Client: The target is a bacterial RNA polymerase sigma-24 subunit of the ECF subfamily: MREEILFLAYKPLLFKYLKMLYIPEIDFEDFKQEGEIALLEVLRRYDSQKGNLSGYVKKALYYRLLRIREKLKGKDLYLEGNNVSYEAFEEEIMIKFIDFSKLSKREKQIIILIFYSRHSEREVAKYLGISRSSVKIYKKRALNKLKN

The starting binder is a nanobody: QVQLVESGGGLVQAGGSLRLSCAASGSFYVPSLMGWYRQAPGKQRELVAAISIDGETKYADSVKGRFTISRGNAKNTVYLQMNSLSVEDTAVYYCAASNKLPPIKEVTAKTYTYWGQGTQVTVSS

Backbone model:
Amino acid sequence: MREEILFLAYKPLLFKYLKMLYIPEIDFEDFKQEGEIALLEVLRRYDSQKGNLSGYVKKALYYRLLRIREKLKGKDLYLEGNNVSYEAFEEEIMIKFIDFSKLSKREKQIIILIFYSRHSEREVAKYLGISRSSVKIYKKRALNKLKN
Amino acid sequence: QVQLVESGGGLVQAGGSLRLSCAASGSFYVPSLMGWYRQAPGKQRELVAAISIDGETKYADSVKGRFTISRGNAKNTVYLQMNSLSVEDTAVYYCAASNKLPPIKEVTAKTYTYWGQGTQVTVSS
Repeated sequence: MREEILFLAYKPLLFKYLKMLYIPEIDFEDFKQEGEIALLEVLRRYDSQKGNLSGYVKKALYYRLLRIREKLKGKDLYLEGNNVSYEAFEEEIMIKFIDFSKLSKREKQIIILIFYSRHSEREVAKYLGISRSSVKIYKKRALNKLKN
Repeated sequence: QVQLVESGGGLVQAGGSLRLSCAASGSFYVPSLMGWYRQAPGKQRELVAAISIDGETKYADSVKGRFTISRGNAKNTVYLQMNSLSVEDTAVYYCAASNKLPPIKEVTAKTYTYWGQGTQVTVSS
């Protein structure tokens, strides 16, 4: 699974933590920007051998946000006693955490091109040789299937 | 800014195998196109293999049947499995990436936006 789909899926968790951990001594936009970078780094470094993705992200993101908050306050990094191990997201993340088996070939192509590669519906339509209306229909079907 | 980091190069005996890896980092998206190029001393950089995010591939005639390009499950890493190596395969191998969407048959070196620093592959007789 590409890191952008995972980023979008975990963005609500990120914002929940940002609001929970925010303090007035720091700039919220700085905290949010650093938090978004941290989420991407956590997702990129996930190692499936160390646990499931959801549990890993919840723990790793929380500790990174604590570190970011203290850094933005001007304090030293206090999380040095907590080892968070990151590994490459080579083979496990993109497939294990989205069930592509429920999607048709066309639906899978469209999800990958729009959400993984960040192409517009117009670009995808041109590439696949179908109408933009068809792209929208396949996208909607795919997203409904991925909800459950 | 996308950074491409190659690994897996080195010295190998003729007839041997190597597997090159290249990871794209610093990107919020998975590149729709990744590939491998090589450049031997005194020669132009040439295509070795290309792979789209859909899994379509293109190979140089000189490597067909011996080399296999693949993408990791996360699709932000590309591999080149090189079997039956000969001295003619000695070159610096470059990873390349792009988010353009041409048909795989139309891919050229100009299609790629990002290039790695290269990894040396040396095949001894």

What is the site like?

Consultant: It includes the target's helical residues F15, K19, Q109, I112, L113, Y116, S117, E123, V124 and Y127, plus loop residues R118 and H119. Numbering is sequential along each chain, without an antibody scheme. Every structure here, and every gain, loss or tie, is computed rather than measured.

Client: What does D54L do in the binder's CDR2?

Consultant: The predicted effect is strongly positive. The starting design has no reliable placement, whereas this variant docks with L54 against target Q109, I112 and L113. Leucine probably suits this largely hydrophobic patch, where a charged aspartate would be costly to bury. This becomes the incumbent, the design that further substitutions build on.

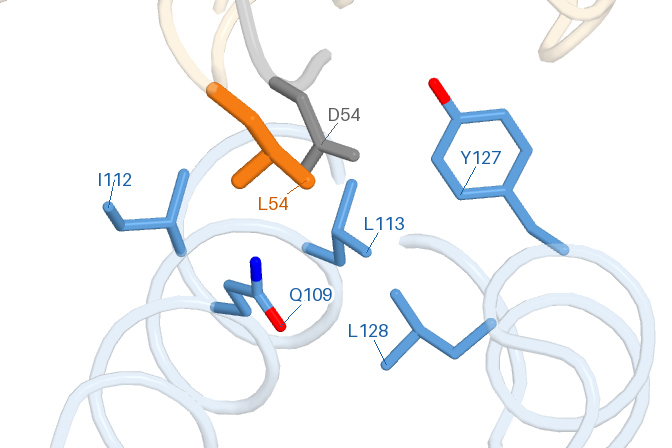
D54L beside target Q109, I112 and L113, with the old side chain gray, the new one orange and target residues blue. Only one of the repeated predictions is pictured each time, with dashes for its possible hydrogen bonds; only those that persist from model to model count as bonds in the text.

Client: What about F28G with V30T, in CDR1?

Consultant: The score is essentially level, so the incumbent stays. Binder F28 rests on target E87 and R118, while glycine only grazes R118. T30 keeps valine's packing and backbone-to-backbone hydrogen bond with target Y116, plausibly because threonine has a similar branched shape.

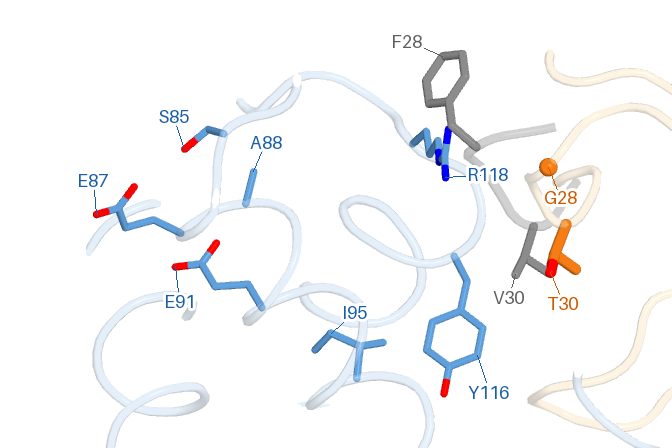
F28G and V30T with target E87, Y116 and R118.

Client: And I53M, in CDR2?

Consultant: It is predicted to weaken binding greatly. Binder I53 sits against target I112, and with methionine no dependable pose emerges. Both are hydrophobic, so isoleucine's compact, branched shape may be what matters.

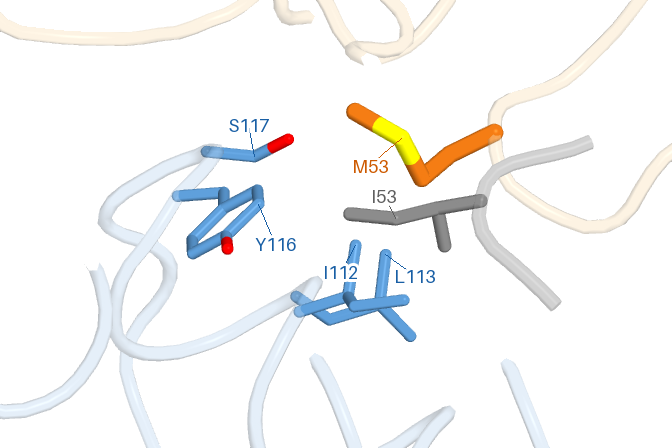
I53M with target I112, L113 and Y116.

Client: How do S27N, F28I and S32G fare together in CDR1?

Consultant: That variant is far inferior by the score and cannot be placed reliably. In the incumbent, S27 has no lasting contact, F28 lies on target E87 and R118, and S32 brushes S117 and H119. Glycine might loosen the loop, but no single substitution can be blamed.

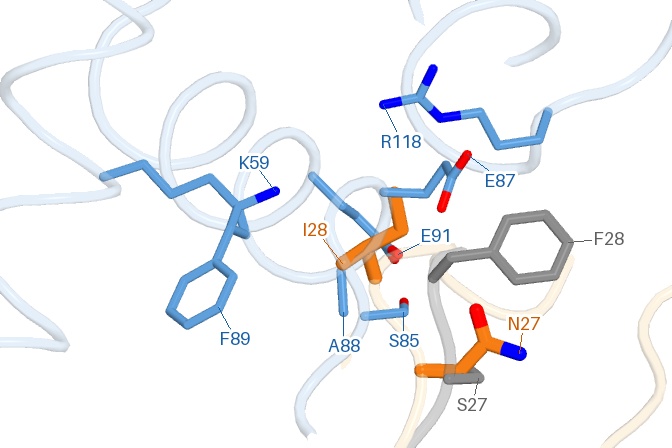
F28I and S27N, overlaid on the earlier pose, with target E87 and R118.

Client: What happens with V30E alone?

Consultant: The predicted effect is negative. Glutamate preserves the backbone hydrogen bond and packing with target Y116, but the binder shifts and its framework residue K75 leaves target I112. A backbone bond needs no particular side chain, so it can survive even when a longer, charged one apparently disturbs the fit.

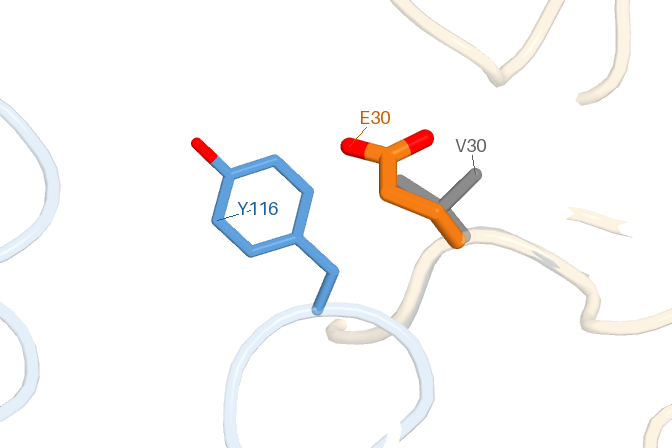
V30E and target Y116, with the old binder overlaid on the new pose.

Client: Suppose F28L, I53L and L54G are combined.

Consultant: Binding is predicted to weaken sharply, and no convincing pose remains. The substitutions alter the side chains facing both target E87 and R118 and the patch around I112. Glycine removes the leucine that covers that patch, a plausible cause, though the other two may contribute.

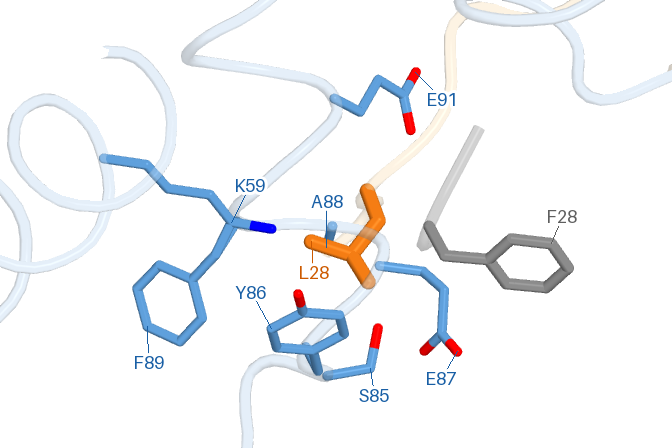
F28L, overlaid on the earlier pose, with target Y86, E87 and A88.

Client: What do P102R and P103K do in CDR3?

Consultant: They are predicted to strengthen binding, and both join the incumbent. Each proline only skims target Y127. R102 does likewise, but K103 lies against Y127 and hydrogen-bonds to its backbone, a natural use of lysine's long carbon stem and polar tip. The pose also shifts, and binder L101 gains packing against target E123. The credit belongs to the pair.

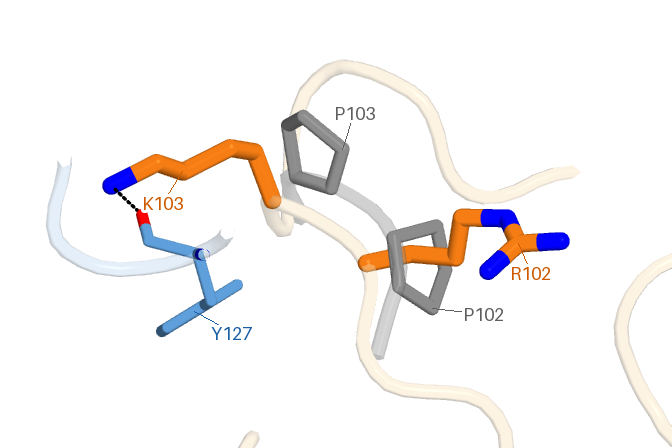
P102R and P103K with target Y127.

Client: How about I53S with K103V?

Consultant: The predicted effect is strongly negative, with no trustworthy placement. Serine offers little to replace isoleucine's packing on target I112, and valine's side chain cannot hydrogen-bond to the Y127 backbone as lysine's can. Either loss could matter.

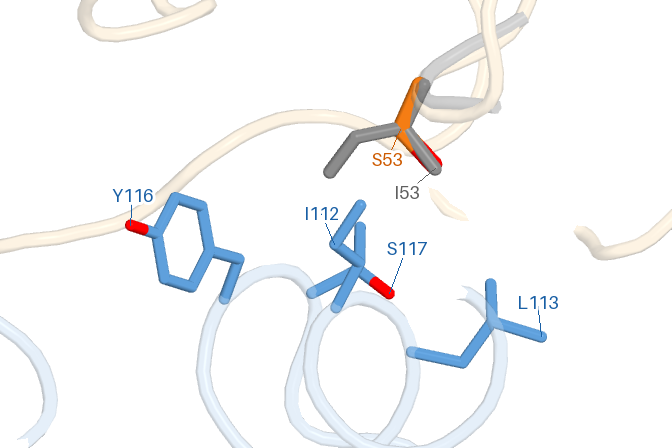
I53S, overlaid on the earlier pose, with target I112, L113 and Y116.

Client: And S52T and E56D in CDR2, together with R102V?

Consultant: This variant is superior by the score, so all three carry forward. Binder position 52 goes from no stable contact to a light touch on target Y127. The shorter D56 gives up glutamate's hydrogen bond to Y127, while V102 gains one through its own backbone. Binder F28 also picks up target K19. The gains seem to outweigh the lost bond, but their shares cannot be separated.

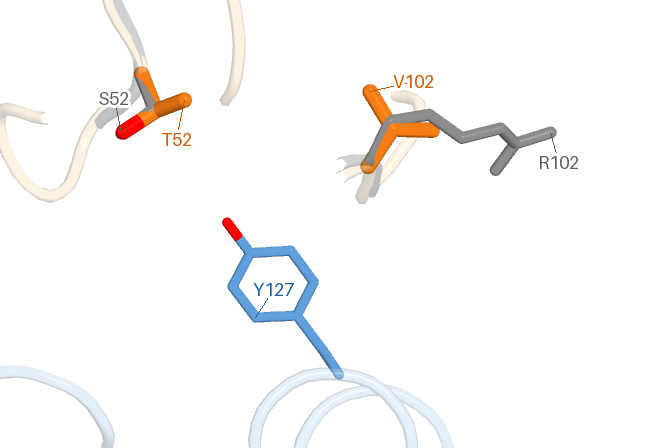
R102V and S52T near target Y127, with the old binder overlaid on the new pose.

Client: What comes of V30W with I53K?

Consultant: It is predicted to weaken binding severely, and the binder has no clear pose. Tryptophan adds bulk where valine meets target Y116, and lysine brings charge where isoleucine meets I112. Both are plausible mismatches.

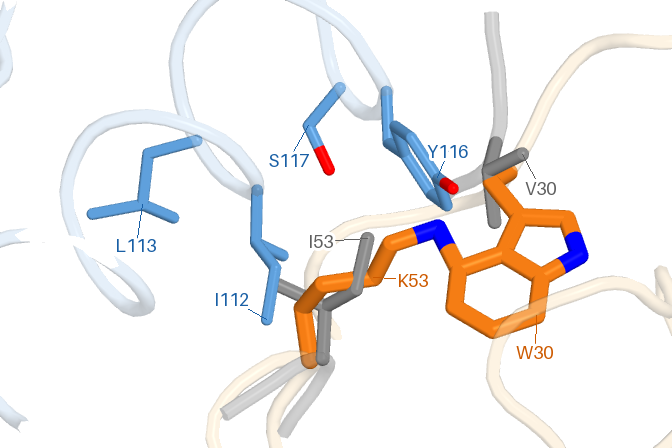
V30W and I53K with target I112, L113 and Y116.

Client: What about F28R, V30L and S32G?

Consultant: By the score, that is far inferior. Binder F28 now rests on target F15 and K19, whereas arginine finds no steady partner. L30 keeps the Y116 contacts and adds a backbone hydrogen bond to target S117, which G32 just brushes. Elsewhere, binder K75 loses target I112, and N99 and V102 lose their hydrogen bonds to S117 and Y127 respectively. The new bond apparently cannot repay those losses.

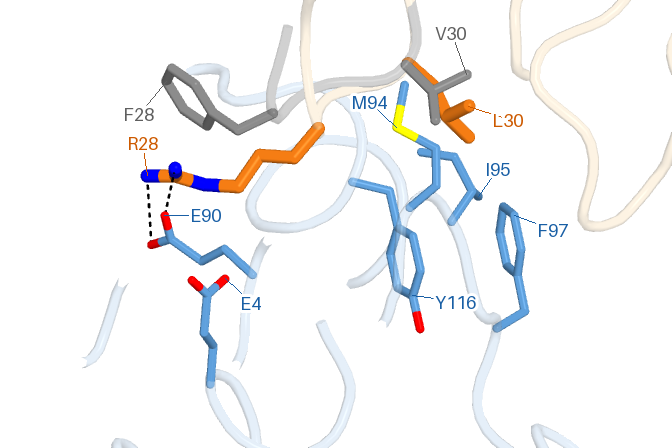
F28R and V30L near target M94, I95 and Y116, with the old binder overlaid on the new pose.

Client: How does I53Q compare?

Consultant: Its predicted effect is strongly negative. Glutamine still contacts target I112, and binder F28, V30 and S32 gain hydrogen bonds to target R118, S117 and H119 respectively. Yet binder L54 and K75 both come off I112, and F28 leaves K19. This suggests that the packing supported by isoleucine is worth more than the added polar contacts.

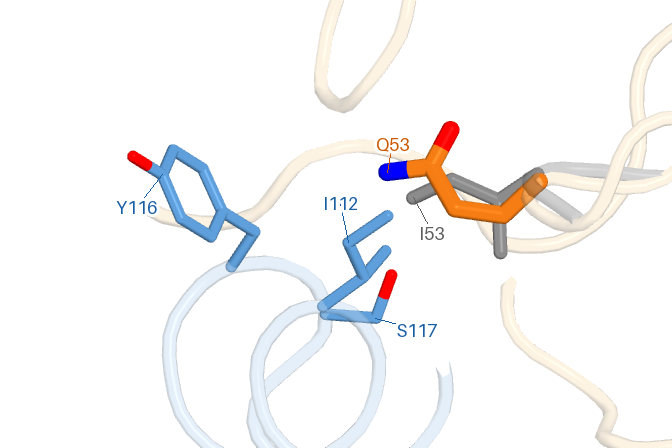
I53Q near target I112, Y116 and S117, with the old binder overlaid on the new pose.

Client: And F28M, V30P and I53L together?

Consultant: They are predicted to weaken binding greatly, leaving no credible pose. Methionine replaces the ring lying on target F15 and K19, and leucine changes the branching against I112. Proline restricts the backbone and lacks an amide hydrogen, which could upset the bond to target Y116. The individual effects are unresolved.

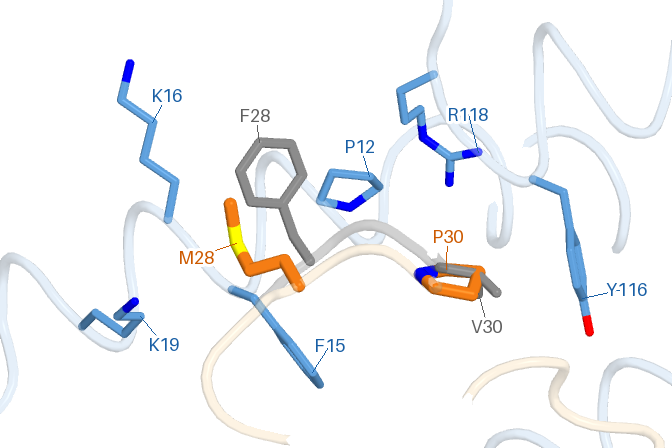
F28M and V30P with target F15, K19 and Y116.

Client: What does S27L with K103V give?

Consultant: A variant inferior by the score. Binder position 27 makes no lasting contact either way. V103 only grazes target Y127, without lysine's packing or hydrogen bond. Binder V102 also loses its bond to Y127, and K75 leaves target I112 and Y116. The contacts point toward K103V, although it is not tested alone.

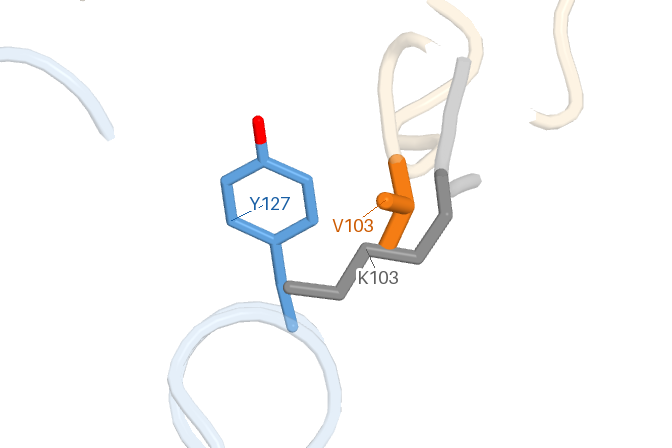
K103V with target Y127.

Client: What about V30F?

Consultant: Binding is predicted to weaken. Phenylalanine retains both kinds of contact with target Y116, but the pose moves, separating binder F28 from K19 and K75 from I112, and breaking the V102 bond to Y127. The ring seems to fit locally at the expense of distant contacts.

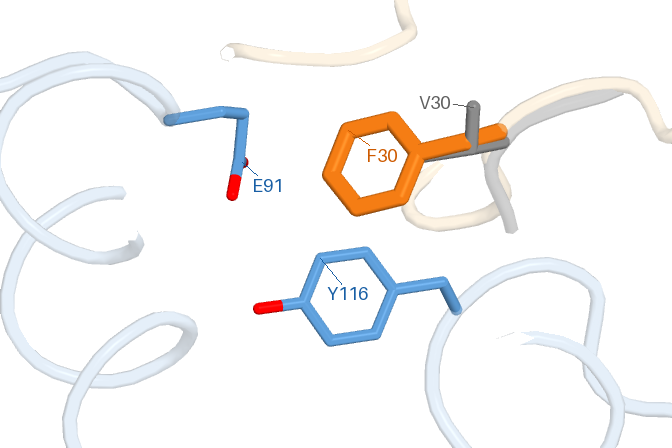
V30F near target E91 and Y116, with the old binder overlaid on the new pose.

Client: And V30E paired with E106G in CDR3?

Consultant: The predicted effect is negative. Binder position 106 has no steady contact before or after. E30 holds on to target Y116, but the binder shifts, K75 leaves I112 and Y116, and V102 loses its bond to Y127. This resembles V30E alone, making that the likelier cause.

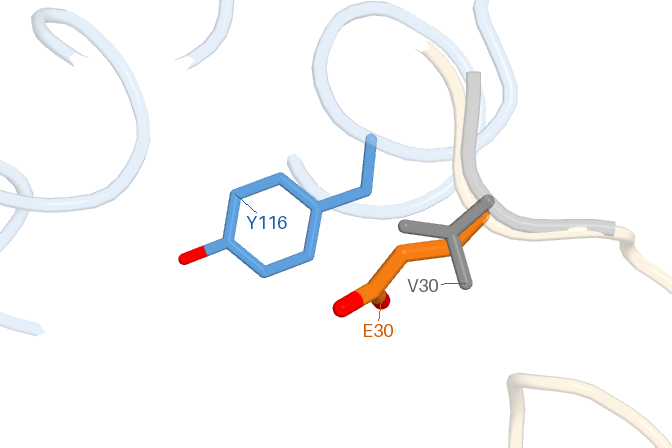
V30E beside target Y116, with the old binder overlaid on the new pose.

Client: What does L101Y do in CDR3?

Consultant: It is far inferior by the score, with no reliable docking. Binder L101 nestles among target H119, E123 and Y127, and a larger, rigid tyrosine probably does not fit that space.

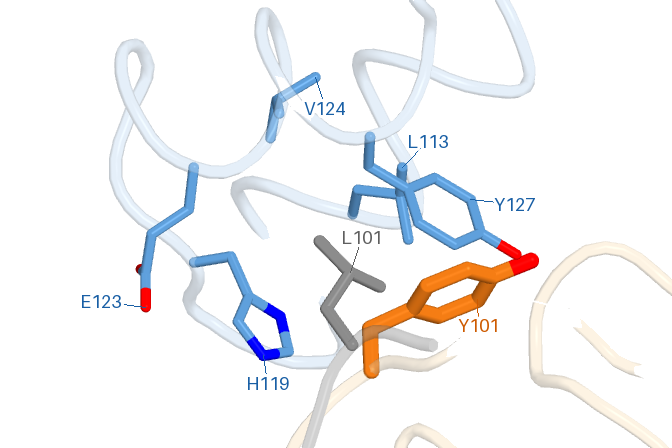
L101Y, overlaid on the earlier pose, with target H119, E123 and Y127.

Client: How about S32Q with L101V?

Consultant: The predicted effect is strongly negative. V101 keeps leucine's partners, and Q32 trades serine's faint contacts with target S117 and H119 for a hydrogen bond to Y127. However, the pose shifts, binder F28 leaves K19, and V102 loses its bond to Y127. Either the shorter valine or the longer glutamine might force that movement.

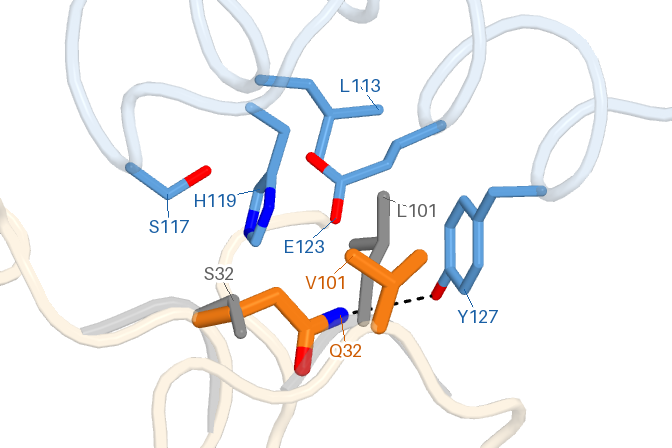
L101V and S32Q near target H119, E123 and Y127, with the old binder overlaid on the new pose.

Client: Which design comes out best overall?

Consultant: The incumbent carrying S52T, D54L, E56D, P102V and P103K. It is far superior to the start by the score, though its predicted interface is only moderately confident. Its sequence is: QVQLVESGGGLVQAGGSLRLSCAASGSFYVPSLMGWYRQAPGKQRELVAAITILGDTKYADSVKGRFTISRGNAKNTVYLQMNSLSVEDTAVYYCAASNKLVKIKEVTAKTYTYWGQGTQVTVSS

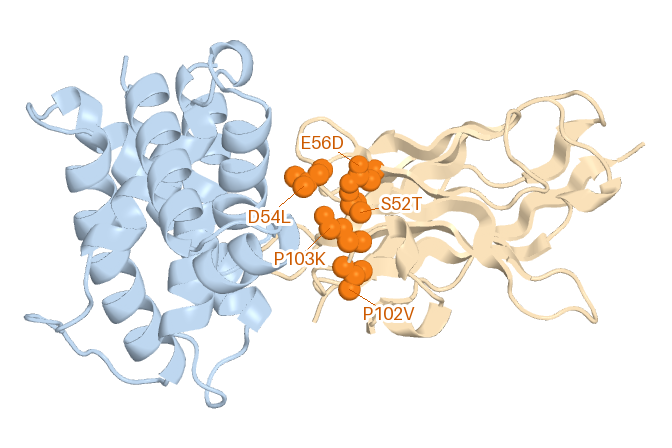
The whole final complex, with the target pale blue, the binder pale orange and side chains that differ from the start as orange spheres.

Client: So what does this target want from a binder?

Consultant: The predictions favor hydrophobic packing around target I112, with binder I53 against it, L54 also covering Q109 and L113, and framework K75 spanning I112 and Y116. In CDR1 they favor a small, branched residue at position 30 whose backbone bonds to target Y116. Binder Y29 lies on target S117 and R118, and F28 on F15 and K19, although the need for a ring at 28 is not established.

In CDR3 they favor L101 among target H119, E123 and Y127, with binder N99 bonding to S117 and H119. The V102 backbone and the long K103 both engage target Y127.

They argue against replacing I53, even with methionine, against glutamate or a bulky ring at 30, and against tyrosine at 101. They also disfavor extra hydrogen bonds that come at the cost of packing elsewhere in the interface.